Side-chain changes in a minibinder against a phage DUF1653 protein

A tryptophan on a helix marked one edge of the binding site on the target, a DUF1653 domain-containing protein from an unclassified Caudoviricetes phage. Beside it lay strands bearing aromatic side chains and a loop with an adjacent aspartate and lysine. Every structure and outcome described here came from computational prediction, and none was measured in the laboratory.

Target sequence: MKQKYEKNQLVYNVTDKGNIYICRVAVRHRDGTFTLTSTHRTNHLGDSDWIDHNNPIFFPRLAEIWFFKDFTKAVAQAKENHSKRETF

Starting binder, 93 residues: MSKEASARKQFKMLIKLLGDKKERKFIIKNWNENQFEMLLDLAKKMAKHSSDKDRKKMLKIVDKIIEELEKEGKSKAVKDAKELREFLKKLLQ

Modelled complex:
């Protein structure tokens, strides 16, 4: 099976609140899952609001379905998520 | 494998990990609040595609997670875990 991500590739997780975790692929597993690290989060506008290069968080064995490869698409999704949590 | 099948498999893995008392206590003690934000948000996404049986299992685990996070003083993670709890309850109604 062809794996979608390369080691050290940046991928982006968008939370329901509209935060974006900027992740790096640390390990590509044989079963097609990935272990990722993150030291950086942005808000829905792409502005950094958490950076800690000394204490990376990690997420073991995640499927590729949870991530965007394109930061612009991640921001678009984050803006949509953020908008849904606000009421006019 | 379909997106839905992959999500169900991942949810079962998460239940196994967080259902184990030793692993859960290690995670709660050592993970920071940003790591919890991402974890608990992913759990909501996985739960949307999962069975009611697995949702009920996760609901019991989340009650333990909340209690343990409160003891560790991780206030933001408690809020995230309570949101997951309410999300699971809505899925089960």
């Amino acid at each position: 099976m062809k794996q979608k991500y390369e080691k050290n590739q940046l991928v982006y997780n968008v939370t329901d609140k509209g935060n974006i975790y900027i992740c790096r692929v640390a390990v590509r597993h044989r079963d097609g899952t990935f272990t990722l690290t993150s030291t950086h989060r942005t808000n829905h506008l792409g502005d950094s609001d958490w950076i800690d290069h000394n204490n990376p968080i990690f997420f073991p064995r995640l499927a590729e379905i949870w991530f965007f490869k394109d930061f612009t698409k991640a921001v678009a999704q984050a803006k949509e998520n953020h908008s849904k949590r606000e009421t006019f | 494998m379909s997106k839905e099948a992959s999500a169900r498999k991942q949810f079962k893995m998460l239940i196994k990990l967080l259902g184990d008392k030793k692993e859960r206590k290690f995670i709660i003690k050592n993970w920071n609040e940003n790591q919890f934000e991402m974890l608990l948000d992913l759990a909501k996404k996985m739960a949307k595609h999962s069975s009611d049986k697995d949702r009920k299992k996760m609901l019991k685990i989340v009650d333990k997670i909340i209690e343990e996070l409160e003891k560790e003083g991780k206030s933001k993670a408690v809020k995230d875990a309570k949101e997951l709890r309410e999300f699971l309850k809505k899925l089960l109604q």

The binder laid its third helix across the strands, supported by its first and fifth helices. Each mutant was made from, and compared with, the best design so far, termed the parent. All changes were in the binder, and target residues are identified as such.

In N32H/E37K, loop residue Asn32 had only grazed the target, whereas Glu37, in helix 3, had hydrogen-bonded to target Asn19 and Tyr21 and paired with target Arg41. With these changes, the binder was predicted to bind far worse. No reliable complex emerged. A lysine facing that arginine would replace attraction with repulsion, a likely cause, although His32 was not tested alone.

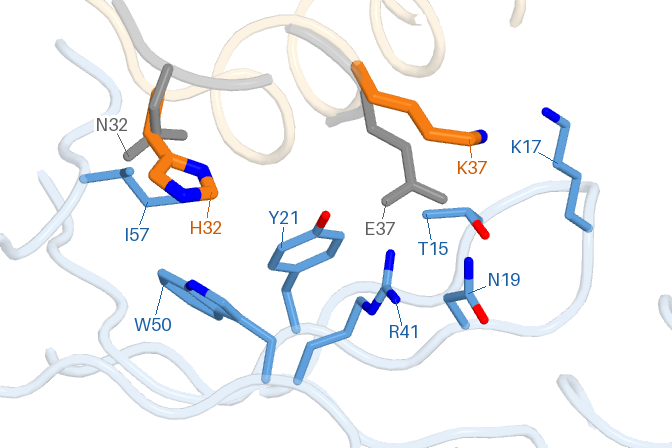
N32H/E37K overlaid on the parent's pose near target Asn19, Tyr21 and Arg41, with old side chains gray, new ones orange and target residues blue. The close-ups each come from a single predicted structure, whose polar contacts are dashed; the discussion ignores those that don't recur across predictions.

The mutant N34Y/L40M/K44R/E83W altered Asn34, which lay against target Tyr21 and Trp50, and Leu40, which had no lasting contact. It also replaced Lys44 and, in helix 5, Glu83, salt-bridged to target Asp16 and Lys17 respectively. Predicted affinity increased, and this became the parent. Tyr34 kept a backbone hydrogen bond to target Tyr21 and additionally packed against target Arg41. Arg44 preserved its bridge, Trp83 rested on target Asp16 and Lys17, and Met40 stayed clear. The broad rings may have buried more surface, but no single change could be credited.

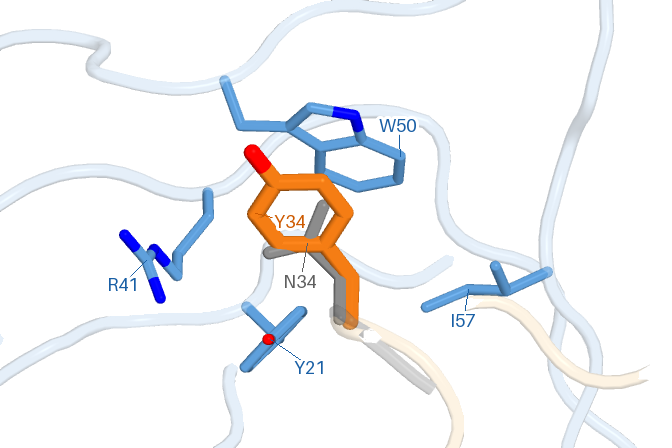
N34Y beside target Tyr21, Arg41 and Trp50.

Q10F/M38F replaced Gln10, which hydrogen-bonded from helix 1 to the backbone of target Arg61, and Met38, nestled among target Asn13, Tyr21, Cys23, Phe59 and Phe67. According to the model, the pair probably lowered affinity. Phe10 could not form the hydrogen bond. Phe38 kept the methionine's neighbors, but Tyr34 and Gln35 lost contacts, suggesting that the rigid ring displaced its helix.

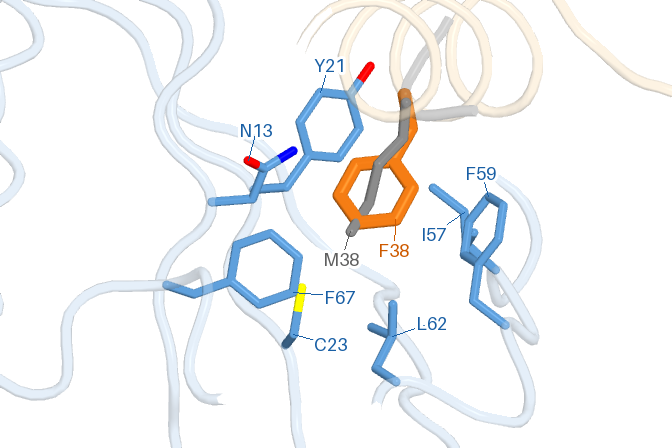
M38F among target Asn13, Tyr21, Phe59 and Phe67.

Q10Y/W31I/D41R/L42N changed Gln10 again, along with Trp31, which brushed target Phe58. Asp41 had hydrogen-bonded to the backbone of target Asp16, and Leu42 had packed against target Leu62 and Trp66. The combination was predicted to weaken binding severely. With no dependable pose, the cause remained uncertain, though a polar asparagine seemed ill suited to Leu42's hydrophobic surroundings.

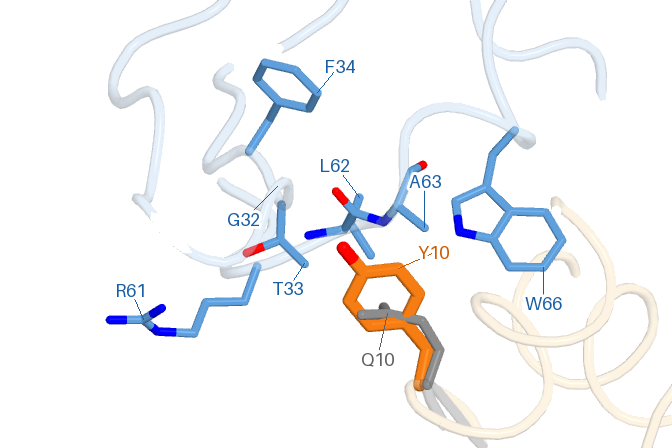
Q10Y overlaid on the parent's pose near target Arg61, Leu62, Ala63 and Trp66.

K3R/D41S/L42S/R44E revisited Asp41 and Leu42, and replaced Lys3, which touched target Ile65, and Arg44, the partner of target Asp16. Incorporating these changes was expected to reduce affinity greatly. The binder shifted. Ser41 kept the aspartate's hydrogen bond and Arg3 reached target Trp66, but Ser42 lost its hold on that ring and Glu44 set like charges together. Lost packing and repulsion probably both contributed.

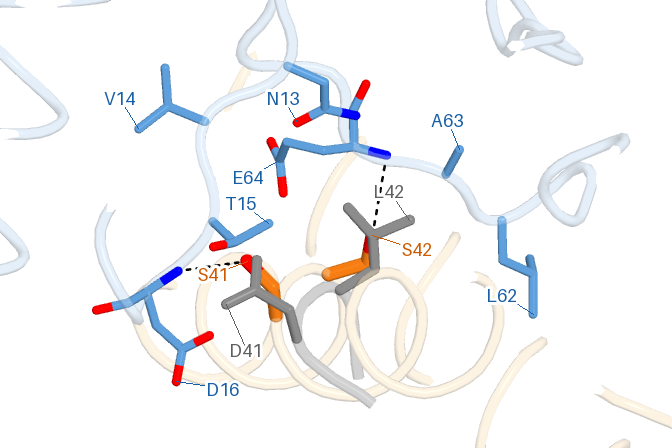
D41S/L42S near target Thr15, Asp16 and Leu62.

M13W/Q35M/E37W/M38W altered Met13, which lay against target Arg61, and Gln35, which packed on target Ile57 and Phe59 and hydrogen-bonded to the backbone of target Phe58. It also replaced the salt-bridging Glu37 and the enclosed Met38. So changed, the binder plausibly bound far worse in the model. No credible pose was found, perhaps because three tryptophans crowded the interface while polar anchors were lost.

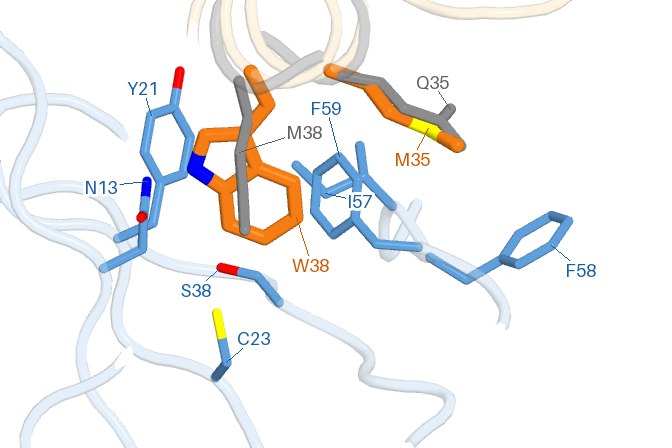
Q35M/M38W overlaid on the parent's pose near target Tyr21, Ile57, Phe58 and Phe59.

In S6V/L39F, Ser6 of helix 1 had scarcely reached target Ala63, and Leu39 of helix 3 had just skimmed target Phe59. Computed affinity rose sharply, and the mutant became the parent. Val6 packed against target Ile65, while Phe39 covered target Phe59, Pro60 and Leu62. Lys45 also gained a salt bridge to target Asp16. Both changes apparently filled unused hydrophobic space, though their shares were not separated.

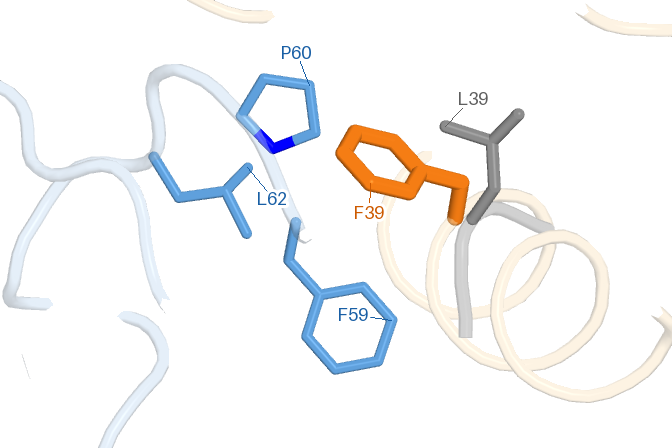
L39F beside target Phe59, Pro60 and Leu62.

Y34V/E37D shortened Tyr34, which lay against target Tyr21, Arg41 and Trp50, and Glu37, which engaged target Asn19, Tyr21 and Arg41. The model indicated a probable large drop in affinity. Val34 no longer touched the arginine, and Asp37 kept its salt bridge but fell short of the asparagine. Either loss might have mattered.

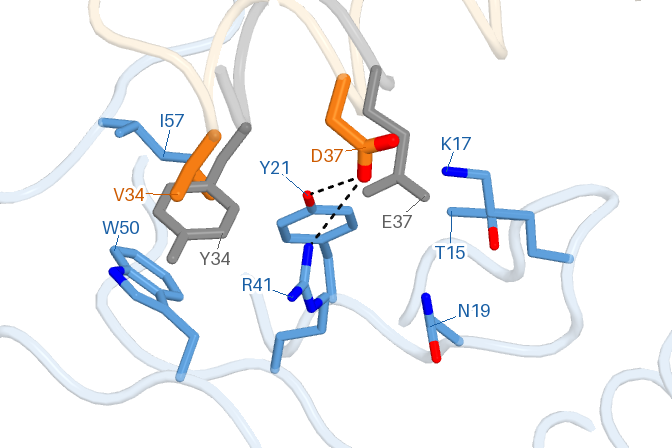
Y34V/E37D near target Asn19, Tyr21, Arg41 and Trp50.

F39M/K45V removed the ring covering target Phe59, Pro60 and Leu62, and a lysine that bonded to target Asp16 and the backbone of target Val14 while lying along target Trp66. Modelled binding weakened greatly. Met39 made no lasting contact and Val45 retained only the tryptophan, so both hydrophobic and polar losses were plausible causes.

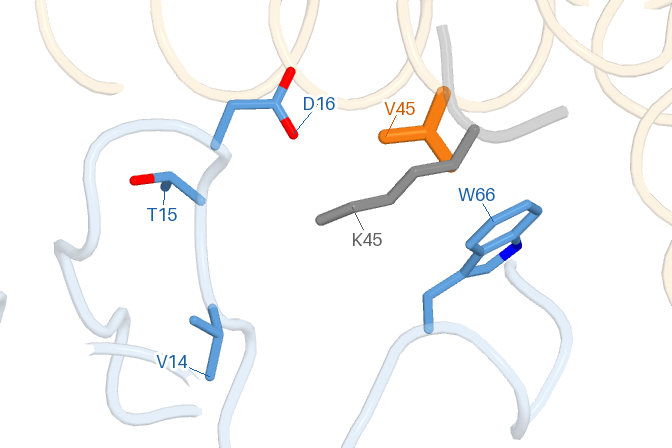
K45V near target Val14, Asp16 and Trp66.

Y34H/Q35E/F39M/D41G changed Tyr34 and Phe39 again, together with Gln35 and Asp41, which bonded to the target backbone at Phe58 and Asp16. Introducing them was predicted to reduce affinity. His34 packed only on target Trp50, Met39 only on target Phe59, and Gly41 on nothing. Glu35, lacking an amide donor, lost its hydrogen bond. The decline probably reflected several accumulated losses.

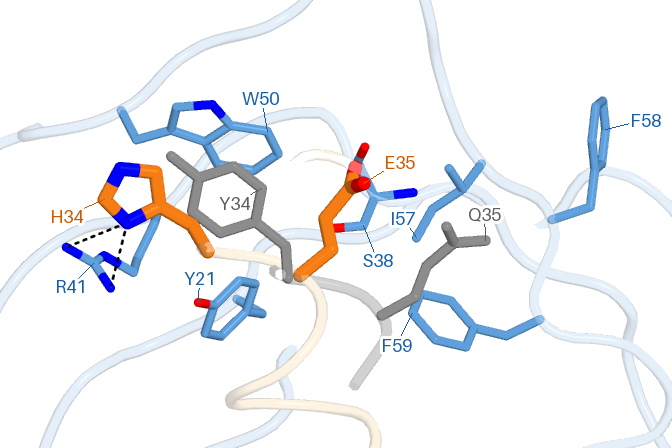
Y34H/Q35E near target Tyr21, Trp50, Ile57 and Phe58.

E37D/K45R kept the charges of Glu37 and Lys45, the partners of target Arg41 and Asp16. With both in place, predicted binding was about the same, and the parent was retained. Asp37 again held its bridge but missed target Asn19. Arg45 traded its bridge for a hydrogen bond to target Asn13, keeping its other contacts. Unless Arg45 compensated, this implicated Val34 in the earlier Y34V/E37D decline.

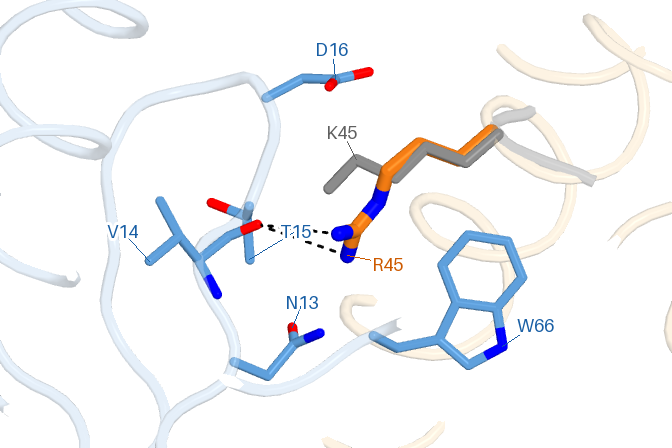
K45R near target Asn13, Val14, Asp16 and Trp66.

N32T/L42F changed Asn32, which barely reached target Ile57, and Leu42, seated against target Leu62 and Trp66. Predicted affinity fell far below the parent's. Thr32 remained peripheral, while Phe42 added contacts with target Asn13 and Phe67. The contacts did not explain the fall, though the ring may have been too large for the space.

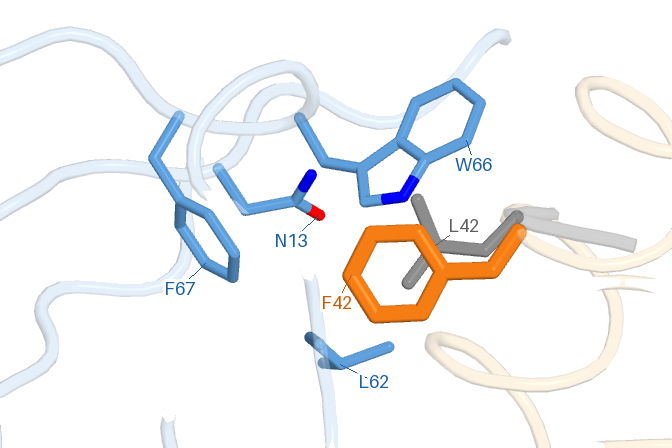
L42F among target Asn13, Leu62, Trp66 and Phe67.

K3E/M13L/Y34L/M38R combined changes at Lys3 and Met13, now marginal to target Ile65 and Arg61, with changes at Tyr34 and Met38, which flanked target Tyr21. By the model's account, affinity probably dropped steeply. Glu3 touched target Ile65, Leu13 made no contact, and Leu34 lost target Trp50. Arg38 hydrogen-bonded to target Ser38 but abandoned target Phe59 and Phe67, suggesting that their pocket disfavored a charge.

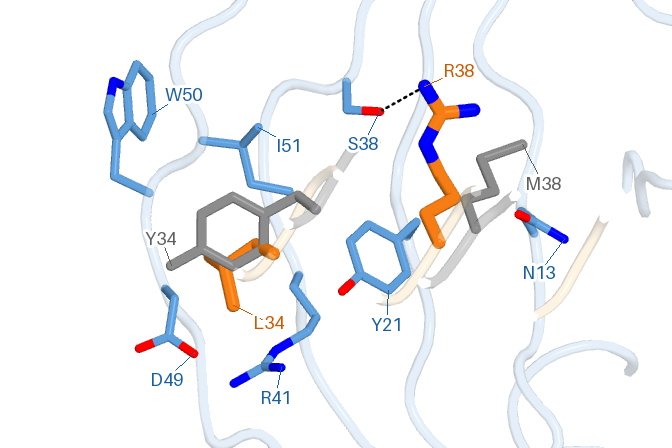
Y34L/M38R near target Tyr21, Ser38, Arg41 and Trp50.

Y34F/D41E removed the hydroxyl from the ring beside target Arg41 and Trp50, and lengthened Asp41, already near the like charge of target Asp16. The pair was computed to weaken binding greatly. Phe34 kept the tyrosine's contacts, while Glu41 now pressed against the target aspartate, and Lys45 lost its bridge there. Repulsion was a reasonable explanation, but a role for the hydroxyl could not be excluded.

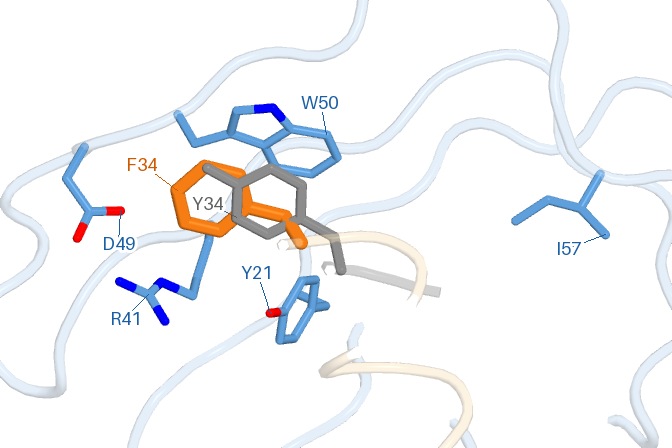
Y34F beside target Tyr21, Arg41 and Trp50.

Y34N/R44K/K79E/W83E restored the starting residues at Tyr34, by target Arg41, and at Arg44 and Trp83, by the target's charged loop, and changed the noncontacting Lys79. Making these changes was expected to lower affinity. Asn34 regained a hydrogen bond to target Tyr21 but left the arginine. Lys44 and Glu83 formed their original salt bridges, while Glu79 stayed clear. The restored polar contacts apparently did not make up for the lost ring packing.

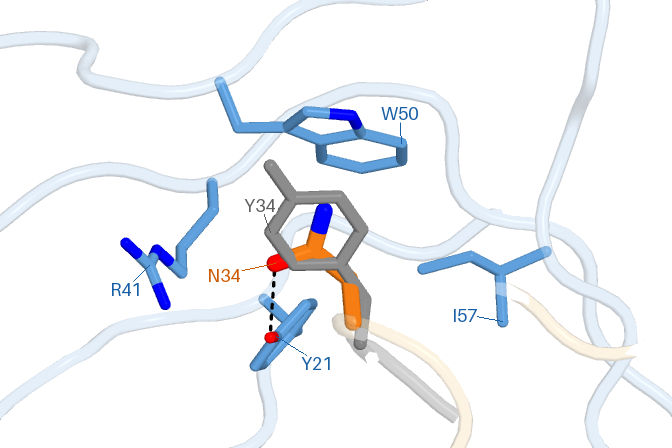
Y34N beside target Tyr21, Arg41 and Trp50.

M13L/M46R replaced Met13, at the fringe of target Arg61, and Met46, which packed against target Trp66. The resulting binder was predicted to bind far worse. Leu13 made no contact. Arg46 still touched the tryptophan, but Ala7 lost it and Gln10 lost its backbone hydrogen bond, suggesting that one or both changes unseated helix 1.

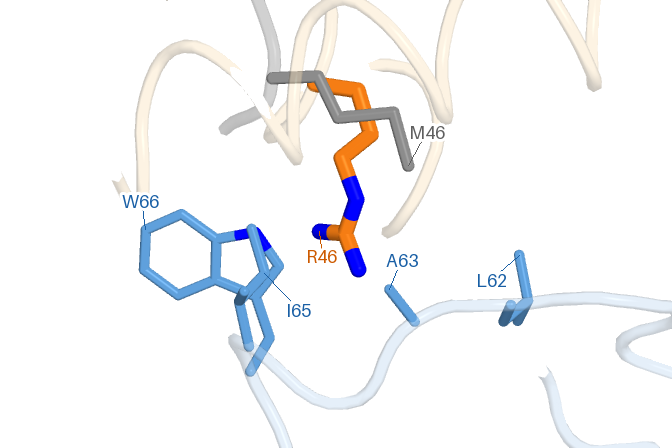
M46R near target Leu62, Ile65 and Trp66.

The best design was therefore the S6V/L39F mutant, which also carried N34Y/L40M/K44R/E83W. It had a confidently modelled interface and was predicted to bind far better than the starting binder.

Final sequence: MSKEAVARKQFKMLIKLLGDKKERKFIIKNWNEYQFEMFMDLARKMAKHSSDKDRKKMLKIVDKIIEELEKEGKSKAVKDAKWLREFLKKLLQ

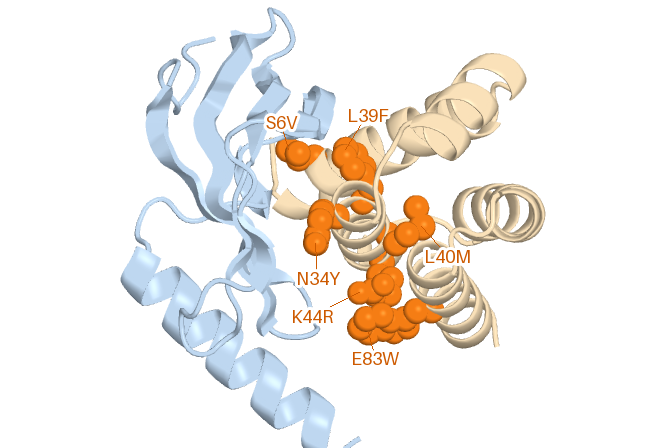
The final complex, with the target pale blue, the binder pale orange and side chains differing from the start as orange spheres.

Although changes were always tested in groups, the predictions favored closely fitted hydrophobic side chains: Val6 on target Ile65, Phe39 over target Phe59, Pro60 and Leu62, flexible Met38 beside target Phe67, and Ala7, Leu42 and Met46 around target Trp66. They favored broad rings at the margins, with Tyr34 by target Tyr21, Arg41 and Trp50, and Trp83 on the charged loop. Among the binder's polar positions, they favored glutamines at 10 and 35 to bond with the target backbone, an acid at 37 facing target Arg41, the short Asp41, and long basic side chains at 44 and 45 near target Asp16. They argued against reversing the charges at 37 or 44, placing bulky rings or polar groups at 38 or 42, and giving up the rings at 34 or 39.